Target, the mycobacterial lipoprotein LprC: MTTDILAKTVGADPLDIQSTFVGAICRWQAANPAGLIDITRFWFEQGSLANERKVAEGLKYQIESRSIAGVQSIVMRPNDPNGSCGVASDAAGVVGWWVNPQAPGIDACAQAIKLMELTLSTNS

Starting binder, a nanobody (VHH): QVQLQESGGGLVQAGGSLRLSCAVSGITIRAAWMYWYRQAPGKQRELVAIINIYGYTEYADSAKGRFTISRDNTKNTVYLQMDNLKPEDTAVYYCNALDPFRDYWGQGTQVTVSS

Predicted structure:
Amino acid sequence: MTTDILAKTVGADPLDIQSTFVGAICRWQAANPAGLIDITRFWFEQGSLANERKVAEGLKYQIESRSIAGVQSIVMRPNDPNGSCGVASDAAGVVGWWVNPQAPGIDACAQAIKLMELTLSTNS
Amino acid sequence: QVQLQESGGGLVQAGGSLRLSCAVSGITIRAAWMYWYRQAPGKQRELVAIINIYGYTEYADSAKGRFTISRDNTKNTVYLQMDNLKPEDTAVYYCNALDPFRDYWGQGTQVTVSS
Repeated sequence: MTTDILAKTVGADPLDIQSTFVGAICRWQAANPAGLIDITRFWFEQGSLANERKVAEGLKYQIESRSIAGVQSIVMRPNDPNGSCGVASDAAGVVGWWVNPQAPGIDACAQAIKLMELTLSTNS
Repeated sequence: QVQLQESGGGLVQAGGSLRLSCAVSGITIRAAWMYWYRQAPGKQRELVAIINIYGYTEYADSAKGRFTISRDNTKNTVYLQMDNLKPEDTAVYYCNALDPFRDYWGQGTQVTVSS
């Protein structure tokens, strides 16, 4: 995932994105006209979609099963007024995206699903 | 009201150890990705360590092997154990919580490592 592709996906200027990559976790802090957005990708080769579902259930998130780019996936919706959304997919362990807007007005699930589509279509 | 209160900073000799604490109120850390950042004078804030809601930890290269992040969900507190400290570890250390609602920051605690 390049910064230009991420910026286009979330409606941000690539020059206004701060990124930090630490091991299996990548974090971007982006600005778009609606406000600041935290974006996180994780890829745990020893992880599983079942574990992600179990954690989300324990946190009482709304969970929707979905196929994304032909891959078994879940969409996770916490009860967040800003509309934060996570997606996890069963690909070489588990790969996930979280989009956490800092203000309302962003369709974070659409952005997380698109980021996952791009991830799975490019390398899996 | 969400508050992140760091403590445990101070002056320490090179090669020494400190344990930082981040006591959190107003949210449960169980649902939050927890981060430690640091900022030295005149430098950009940099990520040091991560512990996430899944129990996974990661460290910046400068911290690997010397720092350990941990969490105690019953005390709603995150820790950073810092061993074998070096003068280049001198910085203000910030606790950061990202939960589904907000990105929260503490006020920071000063760590000073003298040679």

The site on LprC centers on β-strands carrying hydrophobic residues (V22, I25, F42, F44, W98) and the charged R27 and D38. It also takes in a helix bearing E52, V55 and L59, and a loop around P78 to S84. Numbering is sequential along each chain, rather than by an antibody scheme. All structures and outcomes here are computed predictions, untested by experiment.

## Trial 1: W33F

The first mutation is W to F at position 33, in CDR1, where tryptophan rests against the target's I25, T40 and F42. The calculation strongly disfavors it, and the variant has no reliable placement. The smaller ring may cover this patch less well in this sequence context.

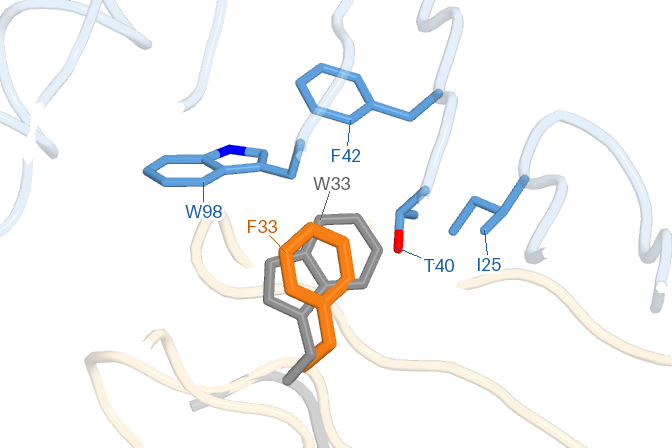
W33F near target I25, T40, F42 and W98, with the old side chain gray, the new one orange and target residues blue. Here and below, any dashes link polar atoms that lie close in one sampled model; some don't hold up in repeat predictions, and the text doesn't count them.

## Trial 2: Y35W

The CDR1 tyrosine lying against the target's R27 is changed, Y to W at position 35. Computed binding drops sharply, and the binding mode becomes uncertain. Both rings can stack with arginine, but the larger indole may not fit.

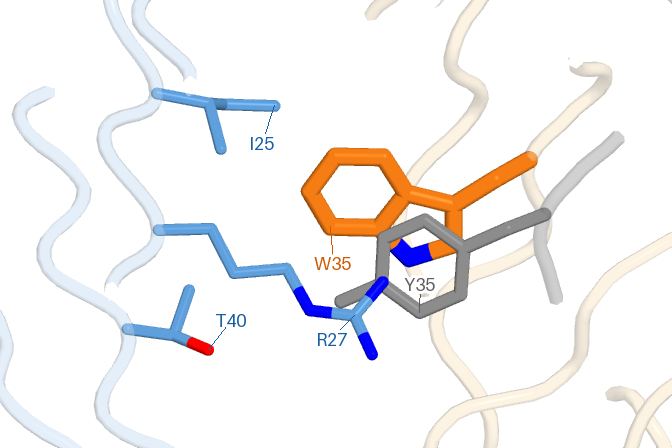
Y35W with target I25, R27 and T40.

## Trial 3: P100N

Next is P to N at position 100, in CDR3. Proline touches the target's P78, and its backbone hydrogen-bonds to target S84. The predicted effect is negative, with no dependable pose. Losing proline's rigidity could loosen the loop.

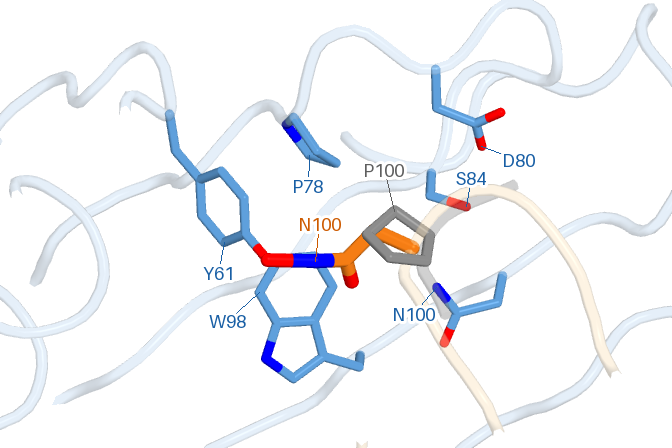
P100N with target P78, S84 and neighboring residues.

## Trial 4: Y35D

Y to D at position 35 puts a carboxylate where the ring meets target R27. Computed binding falls steeply, and the complex cannot be modelled with confidence. An opposite charge apparently cannot replace the ring's broad contact with arginine.

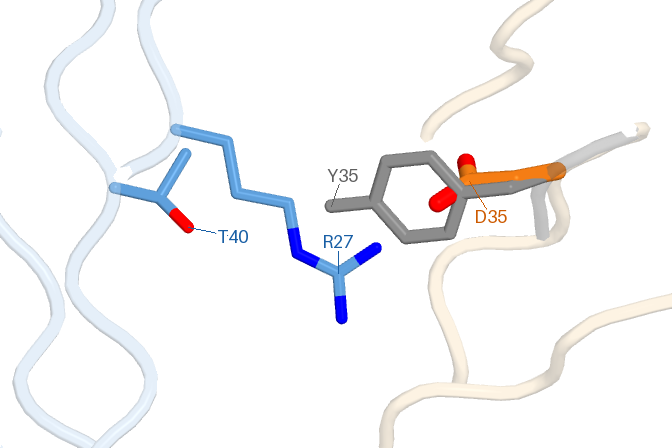
Y35D laid onto the earlier design's pose, with target R27 and T40.

## Trial 5: T57I

The mutation T to I at position 57 alters a CDR2 residue with no persistent target contact. Computed binding is essentially unchanged. Isoleucine also stays clear of the interface, and the parent sequence keeps threonine.

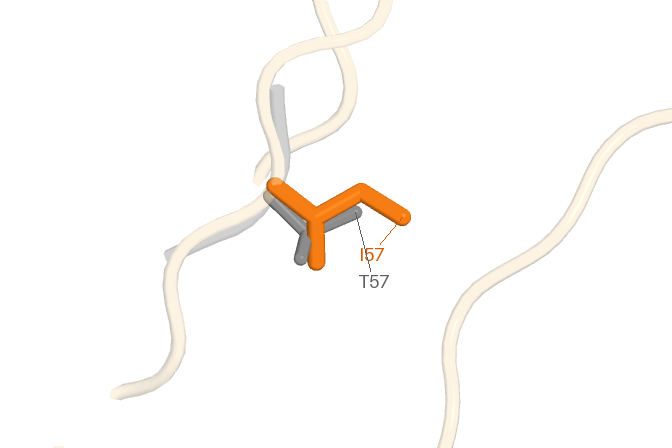
T57I, with no target residue close enough to draw.

## Trial 6: Y35E

Y to E at position 35 replaces the ring against target R27 with a longer acid. This is heavily disfavored by the calculation, and no trustworthy pose emerges. Since W, D and E all fare badly, tyrosine's particular size and shape probably matter.

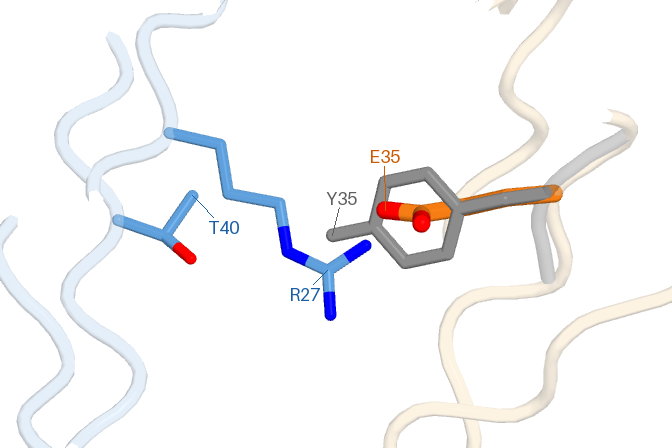
Y35E laid onto the earlier design's pose, with target R27 and T40.

## Trial 7: N52T

In CDR2, N to T at position 52 changes a residue that only grazes the target's I25 and F44. Computed binding goes up, and T52 enters the parent sequence. Threonine makes the same faint contacts, so these do not explain the gain. Its compact, branched side chain might steady the loop.

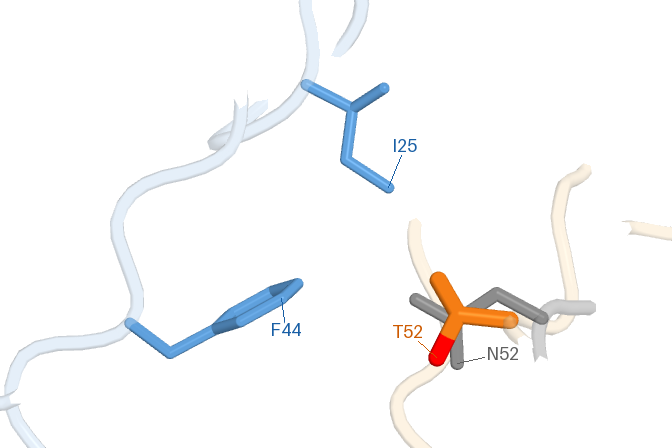
N52T with target I25 and F44.

## Trial 8: I50F

I to F at position 50 enlarges a CDR2 residue nestled against target V22 and I25. The predicted effect is strongly negative, leaving the binder's placement in doubt. A rigid ring may be too bulky for this aliphatic patch.

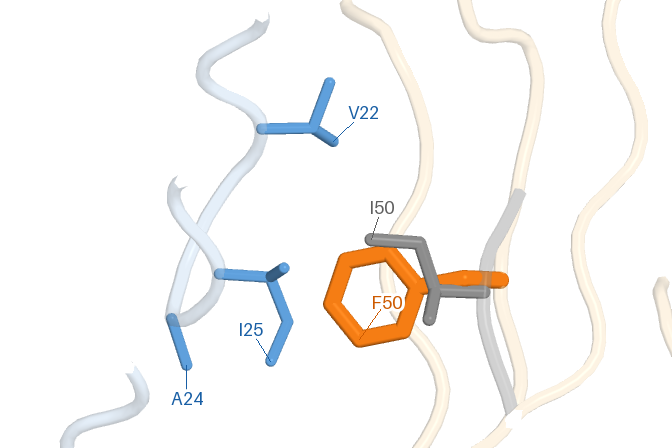
I50F with target V22, A24 and I25.

## Trial 9: F101R

The mutation is F to R at position 101, in CDR3. Phenylalanine lies along the target's N79, D80 and P81, with a backbone hydrogen bond to target N82. The calculation favors the change, and R101 is carried forward.

Arginine keeps the D80, P81 and N82 interactions but leaves N79, and binder D103 loses its backbone hydrogen bond to target Q102. A positive side chain may suit this polar loop and its acidic D80, although no salt bridge is seen.

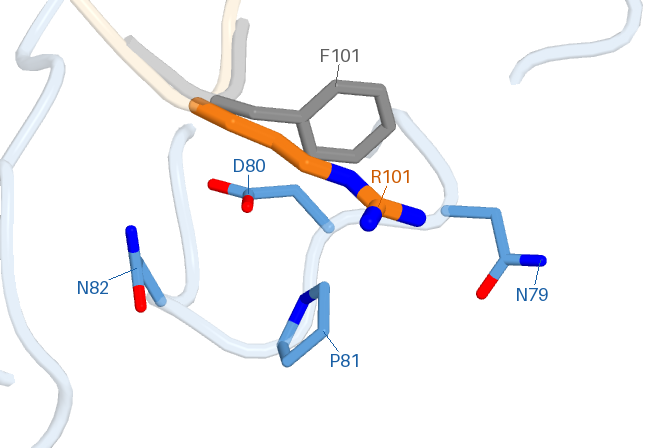
F101R with target N79, D80, P81 and N82.

## Trial 10: L98S

L to S at position 98 shortens a CDR3 side chain that contacts target D38 and N100. Computed binding goes down. Serine hydrogen-bonds to D38 but gives up leucine's packing, suggesting that filling this space is worth more, even among polar neighbors.

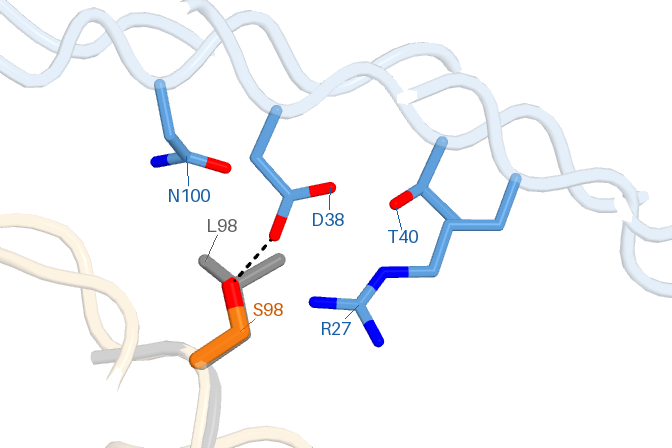
L98S with target D38, N100 and nearby residues.

## Trial 11: I53W

Here the mutation is I to W at position 53, a CDR2 residue that brushes target V55 and L59. The predicted effect is large and negative.

Tryptophan presses against target V55, L59 and W98, and binder D103 regains its bond to Q102. However, binder Y54 trades target F42 for F44 and loses its hydrogen bond to W98. The added bulk seems to displace a well-seated neighbor.

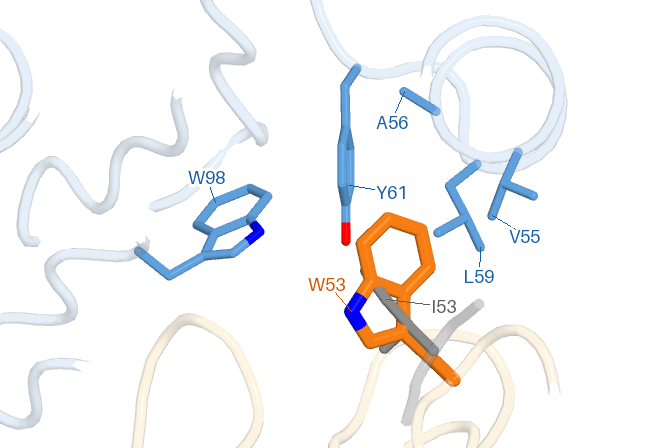
I53W with target V55, L59, W98 and nearby residues.

## Trial 12: P100Y

P to Y at position 100 replaces the proline that meets target P78 and S84. The calculation disfavors it.

Tyrosine keeps both interactions, reaches target Y61 and D80, and adds a backbone hydrogen bond to target N100. The bond from binder D103 to Q102 also returns. These contacts do not explain the decline; as with asparagine, losing proline's backbone constraint may be the cost.

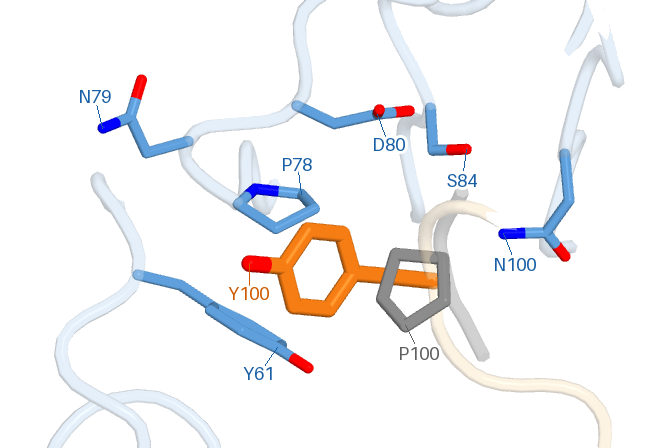
P100Y with target Y61, P78, D80, S84 and N100.

## Trial 13: T52L

T to L at position 52 changes the threonine lightly touching target I25 and F44. Computed binding goes down markedly, and no convincing pose is found. Despite the hydrophobic neighbors, the position may need something compact or somewhat polar.

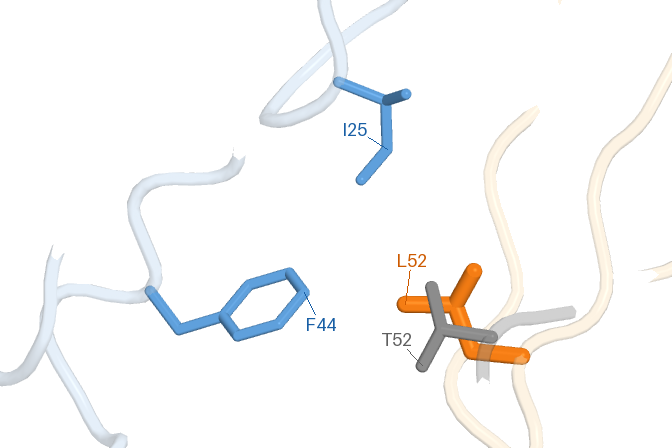
T52L with target I25 and F44.

## Trial 14: A31Y

In CDR1, A to Y at position 31 enlarges a residue at the fringe of target L59 and Y61. The calculation strongly disfavors the mutation.

Tyrosine settles against L59, binder Y54 reaches target F44, and binder P100 and R101 gain hydrogen bonds to target N100 and N79, respectively. Yet Y54 loses its hydrogen bond to target W98, as in trial 11. Bulk beside the helix may disturb that interaction.

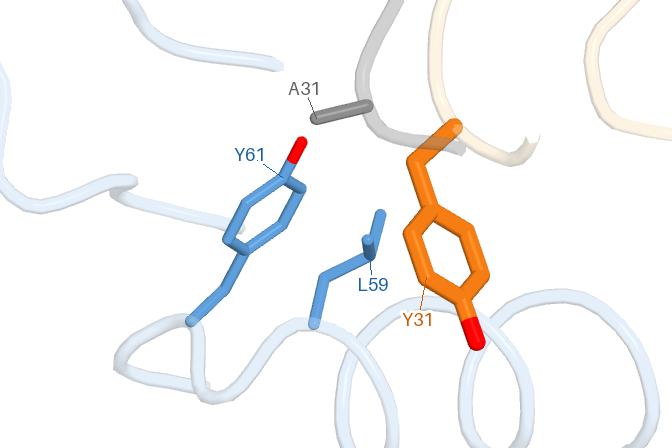
A31Y with target L59 and Y61.

## Trial 15: D99Y

D to Y at position 99 replaces a CDR3 aspartate in marginal contact with target N100. The predicted effect is sharply negative. Tyrosine makes no lasting target contact, and the interface offers no clear explanation. Aspartate may help shape the loop.

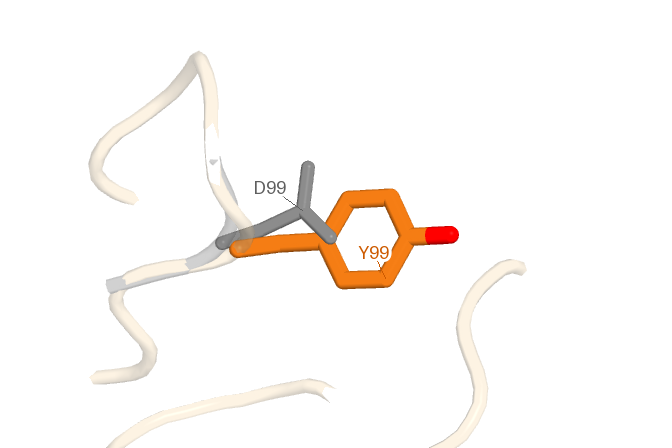
D99Y, with no target residue close enough to draw.

## Trial 16: W33F

W to F at position 33 is now made in a parent sequence carrying T52 and R101, again replacing the tryptophan against target I25, T40 and F42. Computed binding goes up, and F33 is kept.

Phenylalanine retains T40 and F42 and exchanges I25 for target W98. Binder A31, Y56 and E58 gain contacts with target L59, G47 and F44, respectively, so the smaller ring may let the surfaces settle closer. The reversal from trial 1 suggests a dependence on background, though the roles of T52 and R101 cannot be separated.

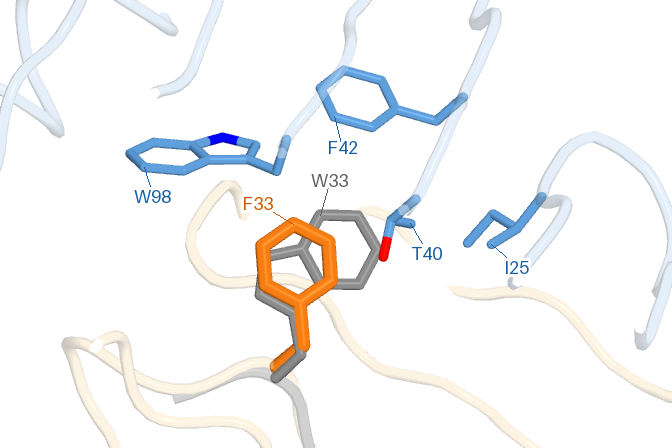
W33F with target I25, T40, F42 and W98.

## Trial 17: D103T

D to T at position 103 removes a CDR3 carboxylate that forms a salt bridge with target R27 but sits near the like-charged target D38. The predicted effect is neutral, so D103 stays. Threonine hydrogen-bonds to D38 instead; this bond and the relieved repulsion plausibly offset the lost salt bridge.

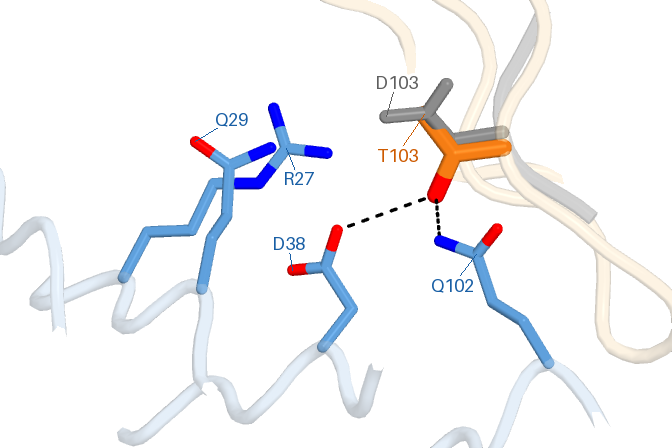
D103T with target R27, Q29, D38 and Q102.

## What the predictions favor

The best design carries W33F, N52T and F101R: QVQLQESGGGLVQAGGSLRLSCAVSGITIRAAFMYWYRQAPGKQRELVAIITIYGYTEYADSAKGRFTISRDNTKNTVYLQMDNLKPEDTAVYYCNALDPRRDYWGQGTQVTVSS

Its interface is modelled with confidence, and its computed binding is far better than that of the starting nanobody.

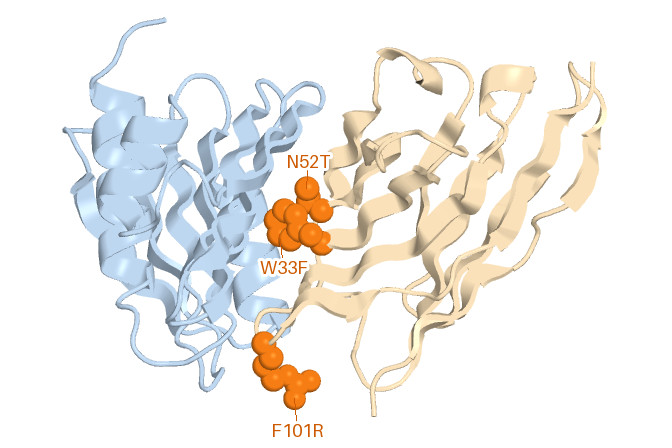
The final complex, with the target pale blue, the binder pale orange and side chains that differ from the start as orange spheres.

On the target's strands, the predictions favor closely fitted side chains. These are aliphatic I50 against V22 and I25, aromatic Y35 against R27, and F33 against T40, F42 and W98, the last preferred only with binder T52 and R101 present. Position 52 does best with compact threonine.

Other contacts come from binder residues that are never varied. Y54 and Y56 meet target F42 and hydrogen-bond to E52, with Y54 also bonding to W98. Y37 and N96 hydrogen-bond to target R27, L47 covers T20 and V22, and E58 bonds to the A24 backbone.

In CDR3, the calculation prefers space-filling L98, acidic D99, rigid P100 and positive R101, while position 103 accepts D or T.

The predictions argue against large aromatics at binder positions 31, 50, 53, 99 and 100, leucine at 52, serine at 98, asparagine at 100, and acids or tryptophan at 35. Extra contacts alone do not raise computed binding, particularly when Y54 loses its hydrogen bond to the target's W98.